# Mutating a minibinder against a bacterial sigma-24 subunit

Our target was the bacterial RNA polymerase sigma-24 subunit, ECF subfamily.

Target sequence: MCDGPEAGLAHIEAALEQGELANYYLAHSARADMCRRLGRTAEARASYEKALALTQQEPERKFLQERIRQLK

Starting minibinder: SRIRRILIAMAELMLIIIDVVFNLLEDLIDSGNDVEVAKKLFKRAKDLYRKVSDLVDQVEDDEDSDEIKEKANKYFKQLEEVDLKAQELALNQ

Predicted structure:
Amino acid sequence: MCDGPEAGLAHIEAALEQGELANYYLAHSARADMCRRLGRTAEARASYEKALALTQQEPERKFLQERIRQLK
Amino acid sequence: SRIRRILIAMAELMLIIIDVVFNLLEDLIDSGNDVEVAKKLFKRAKDLYRKVSDLVDQVEDDEDSDEIKEKANKYFKQLEEVDLKAQELALNQ
């Protein structure tokens, strides 16, 4: 049994409080995935948009844009 | 030390990302498609976690090392590449 997205989200948010980890797009992408799995669509979209703002690599941007599109 | 706390938080975040990667690749592994590629990605993610965990053990209480910070940044950036490859592989199914 996995710990579930609520536990993952709490750990991610604690890590983001360190400040230095908030500059990695993957931290926000992981947060967005937890929010999406919890049905918190507006929060998931905001987190994916934050991740998108942090990366200039086109494959990463393409993936993030597709995730945002899928949230509807 | 502040660096140690940041590295511990990074390692914990990496464990969560490893779980995300596993969930992305679970269908591939179960169906037998791209199993060896999926297993290599998962192993690489775990190896990167262990490298950051090793840095936690190397940091002394009052150490402020740009070298350790740069290593940690490098390992986390490599995990971002592993996640992207896993995402791309999952999308191609």

Every structure and binding effect here was predicted by computer, not measured in a laboratory.

## Step 1: M10L+E12N+N73F+L84R

For binding to the target, M10L+E12N+N73F+L84R was predicted to be very harmful. On the binder's third helix, Leu84 had rested against target Pro59, Glu60 and Phe63, whereas arginine only grazed Glu60. Binder Phe73 also lacked asparagine's hydrogen bond to target Tyr24. Either loss may have contributed. The starting design remained our baseline, the best design so far.

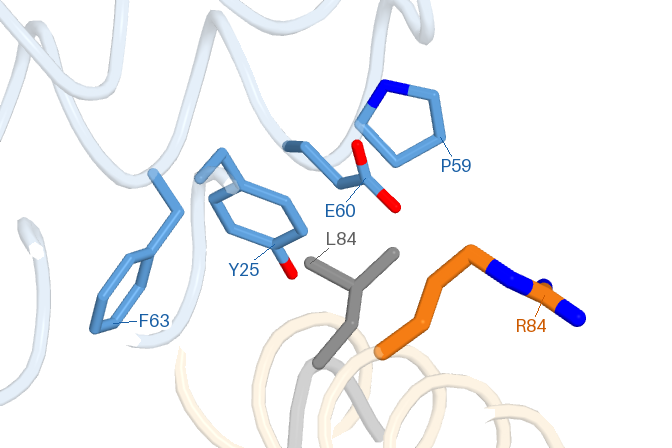
L84R near target Tyr25, Pro59, Glu60 and Phe63, with the old side chain gray, the new one orange and target residues blue. These views use one predicted model apiece and draw its polar contacts as dashes; the description keeps to bonds found in a majority of the models.

## Step 2: I6N+L13V+N23E+F76W

Relative to the baseline, I6N+L13V+N23E+F76W left the predicted association about the same. Binder Glu23 formed a salt bridge with target Arg37, and the larger Trp76 additionally reached target Leu21 and Ala27. On the first helix, Val13 traded target Ala27 for Ile12 and Leu21, staying in nonpolar company. The new contacts brought no net benefit, and nothing was kept.

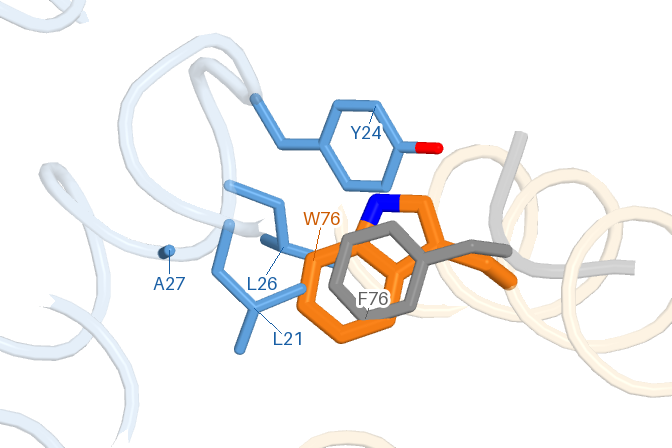
F76W with target Leu21, Tyr24, Leu26 and Ala27.

## Step 3: A9N+M10Y+I16V+Q87V

The expected effect of A9N+M10Y+I16V+Q87V on affinity was beneficial, and this became the baseline. Binder Val87 gave up glutamine's hydrogen bond to target Arg67 but nestled against Pro59, Glu60 and Phe63, a patch that seemed to suit a compact hydrophobic group. Binder Val16 added target Met34, and Asn9 met target Gln18. The whole binder also shifted, so no single mutation could take the credit.

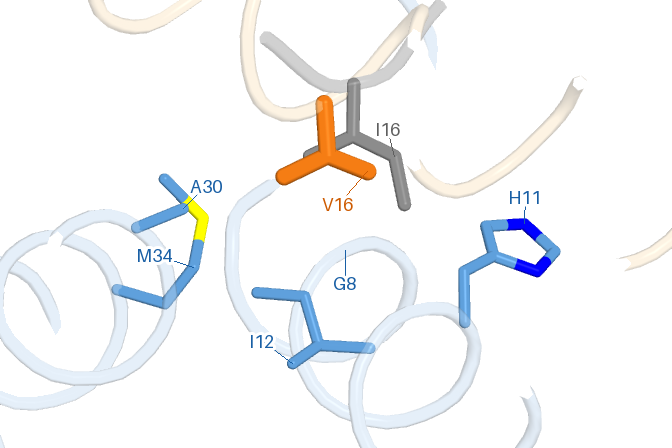
I16V with target Gly8, His11, Ile12, Ala30 and Met34.

## Step 4: E12V+L24V+E80F+E88F

The E12V+L24V+E80F+E88F variant was predicted to bind far less avidly than the baseline, and was dropped. Binder Glu12 had hydrogen-bonded to target His11, and Glu80 had lain along target Tyr24, Tyr25 and Leu26. Making these polar positions greasy may have hurt, but the variant could not be placed reliably, leaving its contacts unknown.

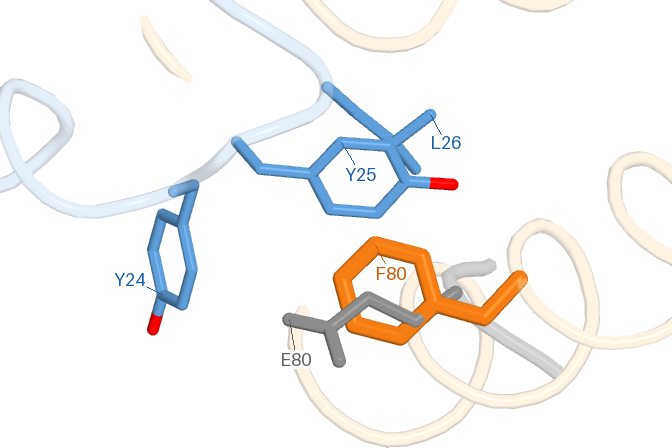
E80F with target Tyr24, Tyr25 and Leu26.

## Step 5: I6V+E12K+V87L+L91P

For modelled binding, I6V+E12K+V87L+L91P was severely harmful, so the baseline stood. Binder Leu91 had touched target Pro59 and Lys62, while proline, which tends to disrupt helices, held no lasting contact. Binder Leu87 also let go of that target proline, and the charge reversal at binder position 12 removed the hydrogen bond to target His11. Both contacting helices may therefore have suffered.

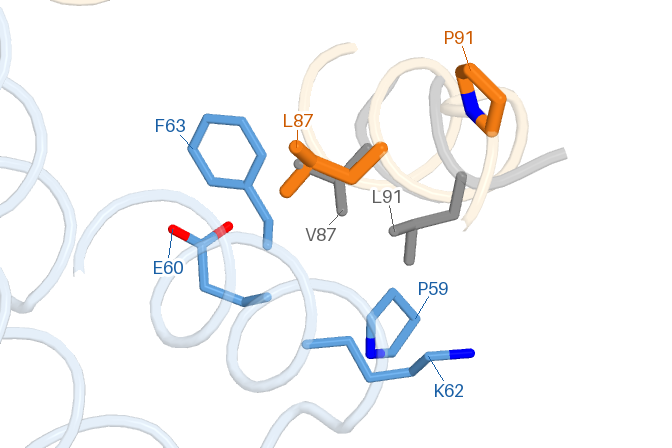
V87L+L91P with target Pro59, Glu60, Lys62 and Phe63.

## Step 6: D19S+N73G+F76M+E80K

Compared with the baseline, D19S+N73G+F76M+E80K hardly altered the computed association and was not retained. Binder Ser19 lost aspartate's salt bridge to target Arg37, while Lys80 gained one to target Glu60, perhaps in compensation. Binder Met76 preserved the hydrogen bond to target Tyr24, which ran through the backbone and needed no aromatic ring.

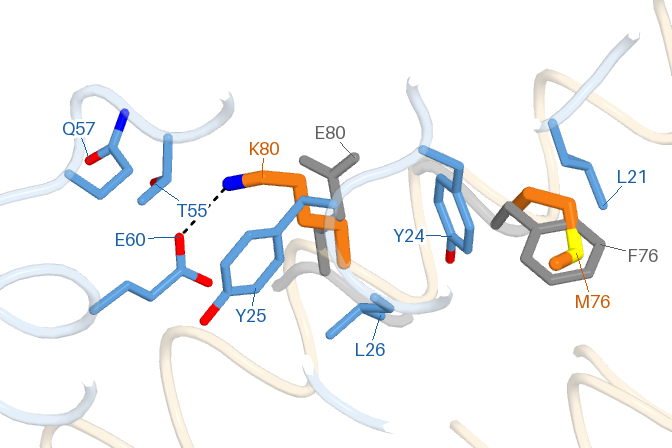
F76M+E80K with target Leu21, Tyr24, Tyr25, Leu26 and Glu60.

## Step 7: D19Y+V20Y+L24V+E88L

The predicted effect of D19Y+V20Y+L24V+E88L on affinity was detrimental, and the baseline stayed. Binder Tyr19 replaced the salt bridge to target Arg37 with a hydrogen bond and reached target Cys2 and Met34, while Tyr20 added target Ser29. However, binder Val16 lost target Met34. Neighboring bulky rings may have gained their contacts at the expense of the existing fit.

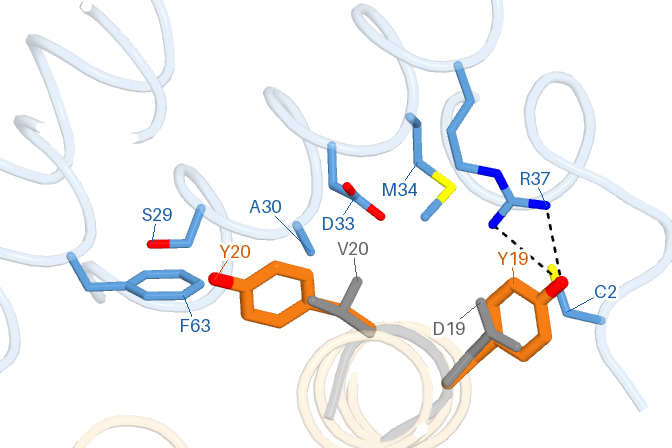
D19Y+V20Y with target Cys2, Ser29, Ala30, Asp33, Met34 and Arg37.

## Step 8: L13R

The L13R variant was expected to bind much less avidly than the baseline, and was discarded. Binder Leu13 had sat among target Ile12, Ala15 and Ala27. Arginine left them for target Leu21, the binder moved, and its Asn9 and Tyr10 lost their partners. Because this mutation came alone, the inference was fairly direct: that nonpolar surface accommodated a long, charged side chain poorly.

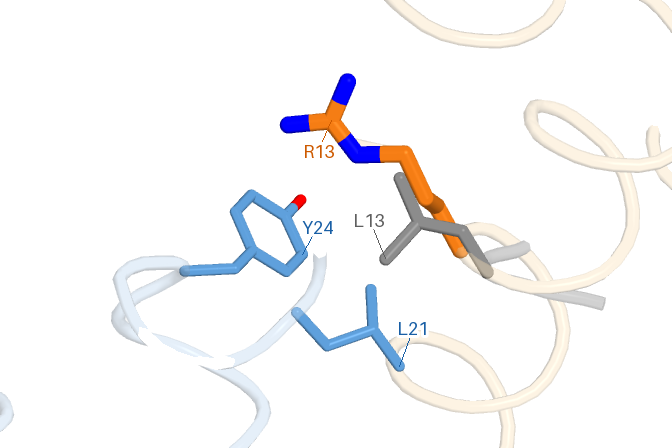
L13R with target Leu21 and Tyr24, the old binder superimposed on the new pose.

## Step 9: A90Y

For binding to the target, A90Y was predicted to be beneficial, and it joined the baseline. Near the end of the binder's third helix, Ala90 had made no consistent contact. Tyrosine reached target Phe63 and hydrogen-bonded to target Gln70. Extending the interface probably explained the gain, which came even though binder Glu12 lost its hydrogen bond to target His11.

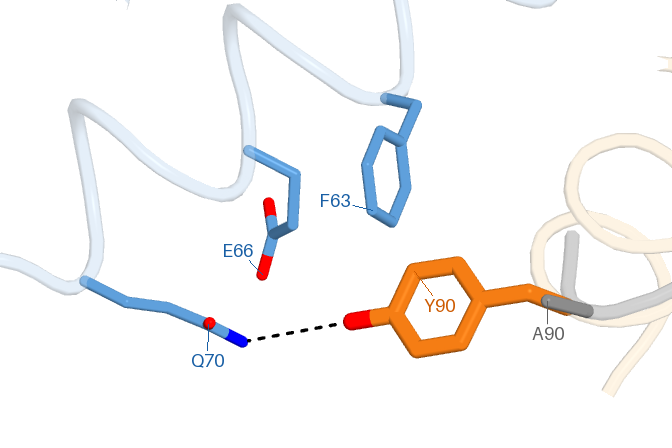
A90Y with target Phe63, Glu66 and Gln70.

## Step 10: Y49F+L84Y+E88R+Y90K

Relative to this baseline, Y49F+L84Y+E88R+Y90K made little difference to the modelled association and was not adopted. Binder Tyr84 and Arg88 kept their predecessors' contacts around target Pro59. Binder Lys90 lacked the bond to target Gln70 but still leaned on Phe63, presumably through its hydrocarbon stem. Reach may have mattered more there than the hydrogen bond.

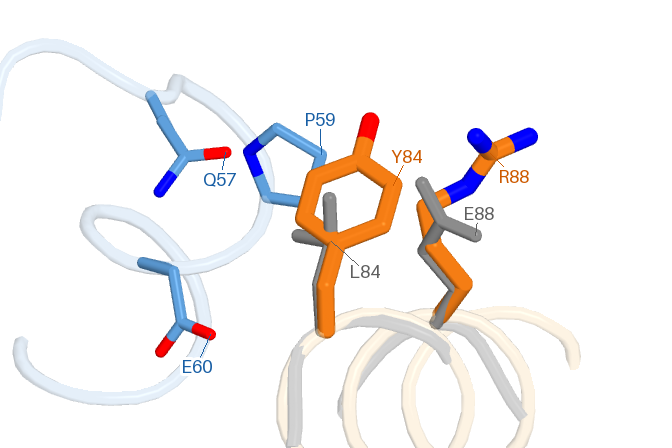
L84Y+E88R with target Gln57, Pro59 and Glu60.

## Step 11: Y10T+V16T+V52A+V87F

The computed effect of Y10T+V16T+V52A+V87F on affinity was unfavorable, leaving the baseline in place. Binder Thr10 only brushed target Leu21, where tyrosine had rested, and the more polar Thr16 lost target His11. Binder Phe87, although larger than valine, no longer met target Pro59. Poorer packing was a plausible cause, while binder position 52 stayed off the interface.

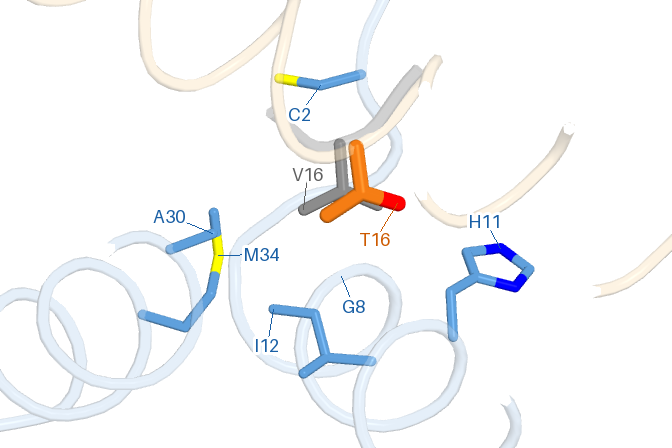
V16T with target Gly8, His11, Ile12 and Met34.

## Step 12: D83N

The D83N variant was predicted to bind less avidly than the baseline, and was set aside. Binder Asp83 had lain against target Leu26, near the similarly negative Glu60. Asparagine kept the packing and hydrogen-bonded to that glutamate, so the local contacts did not explain the decline. Elsewhere, binder Glu80 and Tyr90 lost their hydrogen bonds to target Tyr24 and Gln70, which may have contributed.

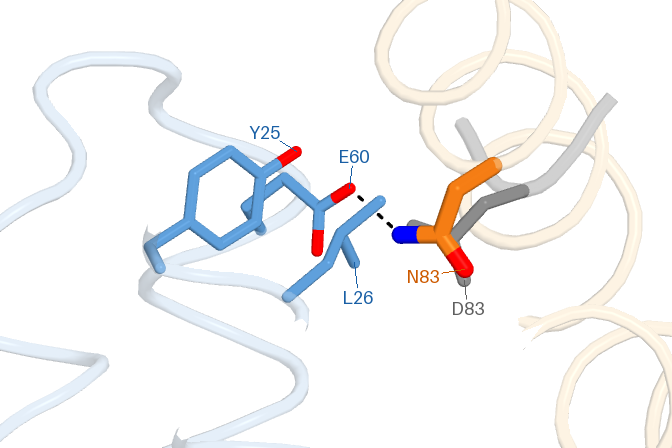
D83N with target Tyr25, Leu26 and Glu60.

## Step 13: V20Q+F76H+D83A+L84G

For predicted binding, V20Q+F76H+D83A+L84G was highly damaging and went no further. Binder Val20 had contacted target Ala30 and Asp33, while binder Phe76, Asp83 and Leu84 had covered target Tyr24, Leu26, Gln57 and Pro59. Smaller or more polar replacements probably removed useful packing, and glycine may have loosened the helix, but no dependable arrangement emerged to check this.

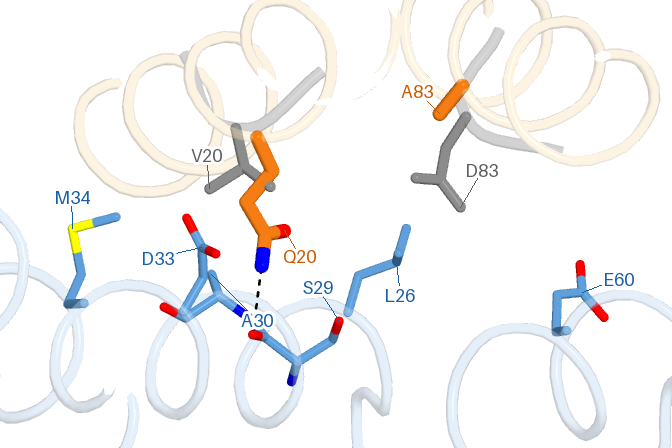
V20Q+D83A with target Leu26, Ala30, Asp33 and Glu60.

## Step 14: D19F+Y49E+E80D+L91V

Relative to the baseline, D19F+Y49E+E80D+L91V strengthened the predicted association, and all four mutations were carried forward. Binder Phe19 surrendered the salt bridge to target Arg37 and spread across Met1, Cys2 and Met34, whose sulfur-containing side chains generally suit aromatic rings. Binder Val91 added target Phe63, Asp80 kept the hydrogen bond to target Tyr24, and Glu49 stayed on target Met1. Better hydrophobic packing was a reasonable explanation, though no mutation was tested alone.

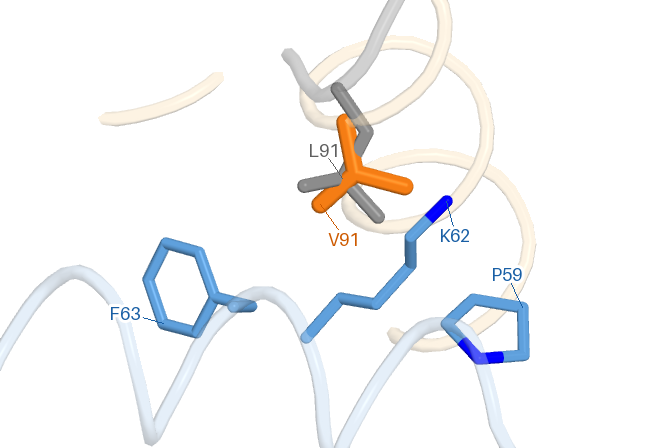
L91V with target Pro59, Lys62 and Phe63.

## Step 15: N9D+E12I+F22M+D80I

The expected effect of N9D+E12I+F22M+D80I on affinity was strongly detrimental, so the baseline held. Binder Ile80 touched target Leu26 but could not replace aspartate's hydrogen bond to target Tyr24. Binder Tyr10 also came away from target Gln18 and Glu20. Those losses may have outweighed a new hydrogen bond between binder Asp9 and target His11.

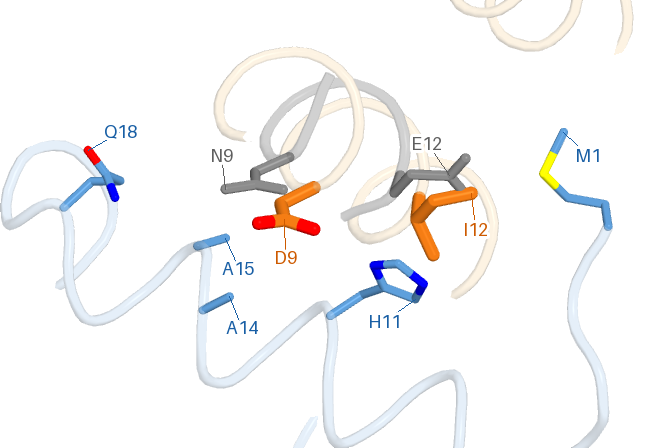
N9D+E12I with target Met1, His11, Ala14, Ala15 and Gln18.

## Step 16: L13E+F22L+D80F+D83M

The L13E+F22L+D80F+D83M variant was computed to bind far less avidly than the baseline, and was rejected. Its position on the target was too uncertain to read contacts from. Binder Leu13 had nestled among target Ile12, Ala15, Tyr24 and Ala27, where a charge was probably costly, as with arginine earlier. Replacing the binder's aspartates beside target Tyr24 and Leu26 could have added to the damage.

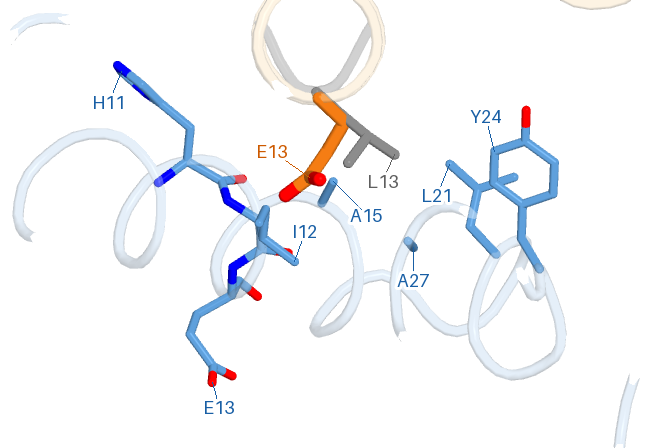
L13E with target Ile12, Ala15, Tyr24 and Ala27, the variant superimposed on the earlier design's pose.

## Step 17: I18L+L79V+D83E+Y90F

For binding to the target, I18L+L79V+D83E+Y90F was predicted to be harmful and was not kept. Binder Glu83 and Phe90 still met target Leu26 and Phe63, respectively, so these conservative swaps offered no obvious local explanation. Farther away, binder Leu13 lost target Ile12 and Lys69 lost its salt bridge to target Glu20, suggesting a subtle change in fit.

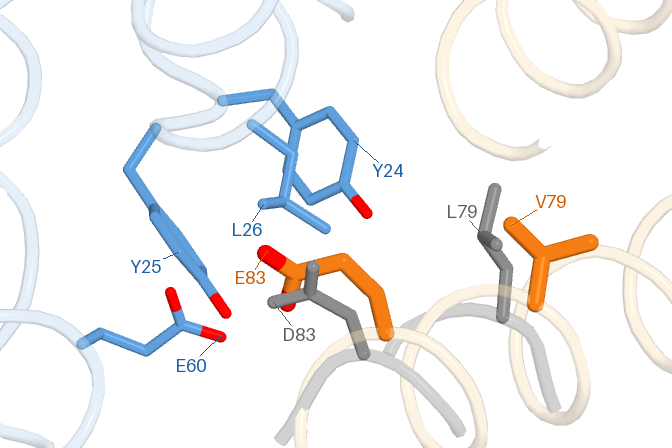
L79V+D83E with target Tyr24, Tyr25, Leu26 and Glu60.

## Step 18: N23Y+K69Y+D83K+E88F

Against the baseline, N23Y+K69Y+D83K+E88F greatly weakened the modelled association and was dropped. Binder Lys83 turned a like-charge pairing with target Glu60 into a salt bridge. Meanwhile, target Glu20 lost both its salt bridge with binder position 69 and its hydrogen bond with binder Tyr10. The new charge pair apparently could not offset the other changes.

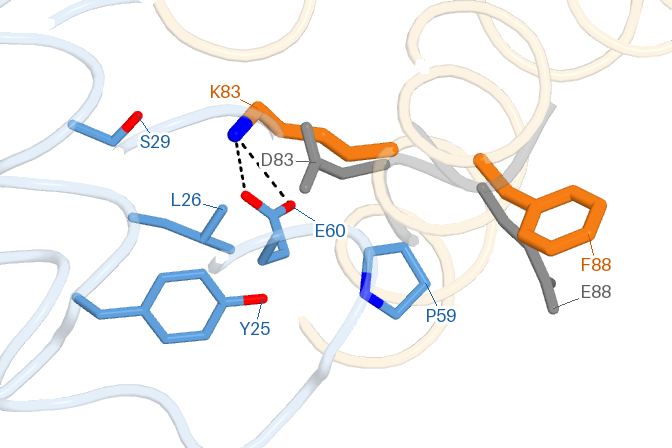
D83K+E88F with target Tyr25, Leu26, Ser29, Pro59 and Glu60.

## Step 19: R2M

For R2M, essentially no effect on affinity was expected, and the baseline was unchanged. Arginine and methionine alike only skimmed target Gln18, although binder Leu15 lost touch with target Met1. This end of the first helix was probably too peripheral for the swap to matter.

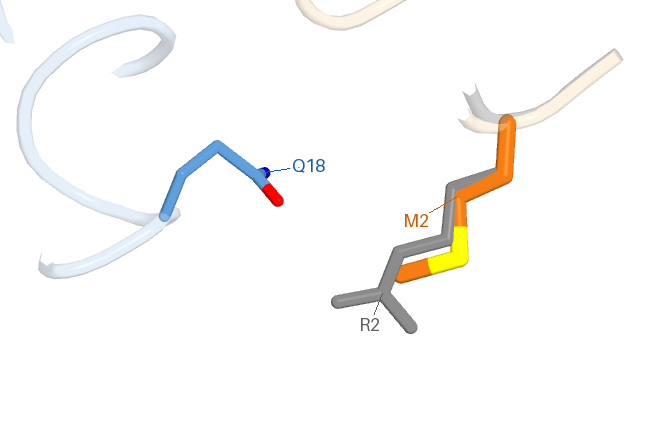
R2M with target Gln18.

## The resulting design: A9N+M10Y+I16V+D19F+Y49E+E80D+Q87V+A90Y+L91V

The best design combined steps 3, 9 and 14. It was predicted to bind far better than the starting minibinder, and its interface was modelled with confidence.

Final sequence: SRIRRILINYAELMLVIIFVVFNLLEDLIDSGNDVEVAKKLFKRAKDLERKVSDLVDQVEDDEDSDEIKEKANKYFKQLDEVDLKAVELYVNQ

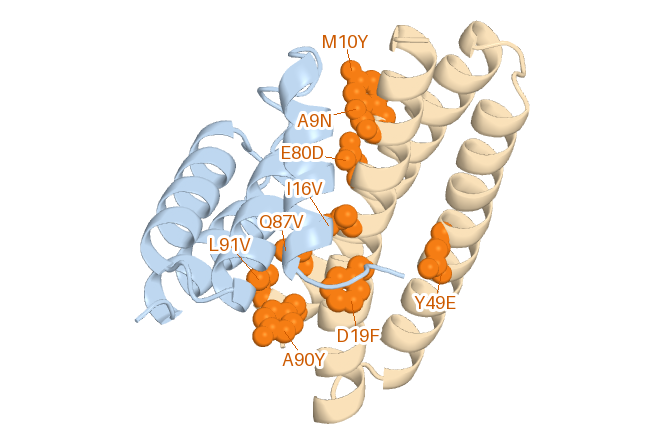
The whole final complex, with the target pale blue, the binder pale orange and side chains that differ from the start as orange spheres.

## What the predictions favored

So what did this target want? On the binder's first helix, the predictions favored a hydrophobic stripe: Leu13 against target Ile12, Ala15 and Ala27, Val16 beside target Gly8 and His11, and Phe19 over target Met1, Cys2 and Met34, with a compact Val20 alongside. At the edges, binder Tyr10 and Lys69 engaged target Glu20, and Glu12 met target His11. Every replacement of binder Glu12 accompanied a large predicted loss, though always with other mutations.

On the third helix, they favored a polar residue at position 80, near target Tyr24, and aspartate at 83, against target Leu26. The surface around target Pro59 and Phe63 suited a substantial side chain at binder position 84, compact valines at 87 and 91, and tyrosine at 90, the only gain traced to a single mutation.

The clearest things to avoid were a charge at binder position 13 and the replacement of binder Asp83, even to relieve an apparent repulsion. Less certainly, since the mutations came in groups, the predictions also disfavored hydrophobic residues at binder position 80, larger ones at 20 or 87, arginine or glycine at 84, and proline at 91.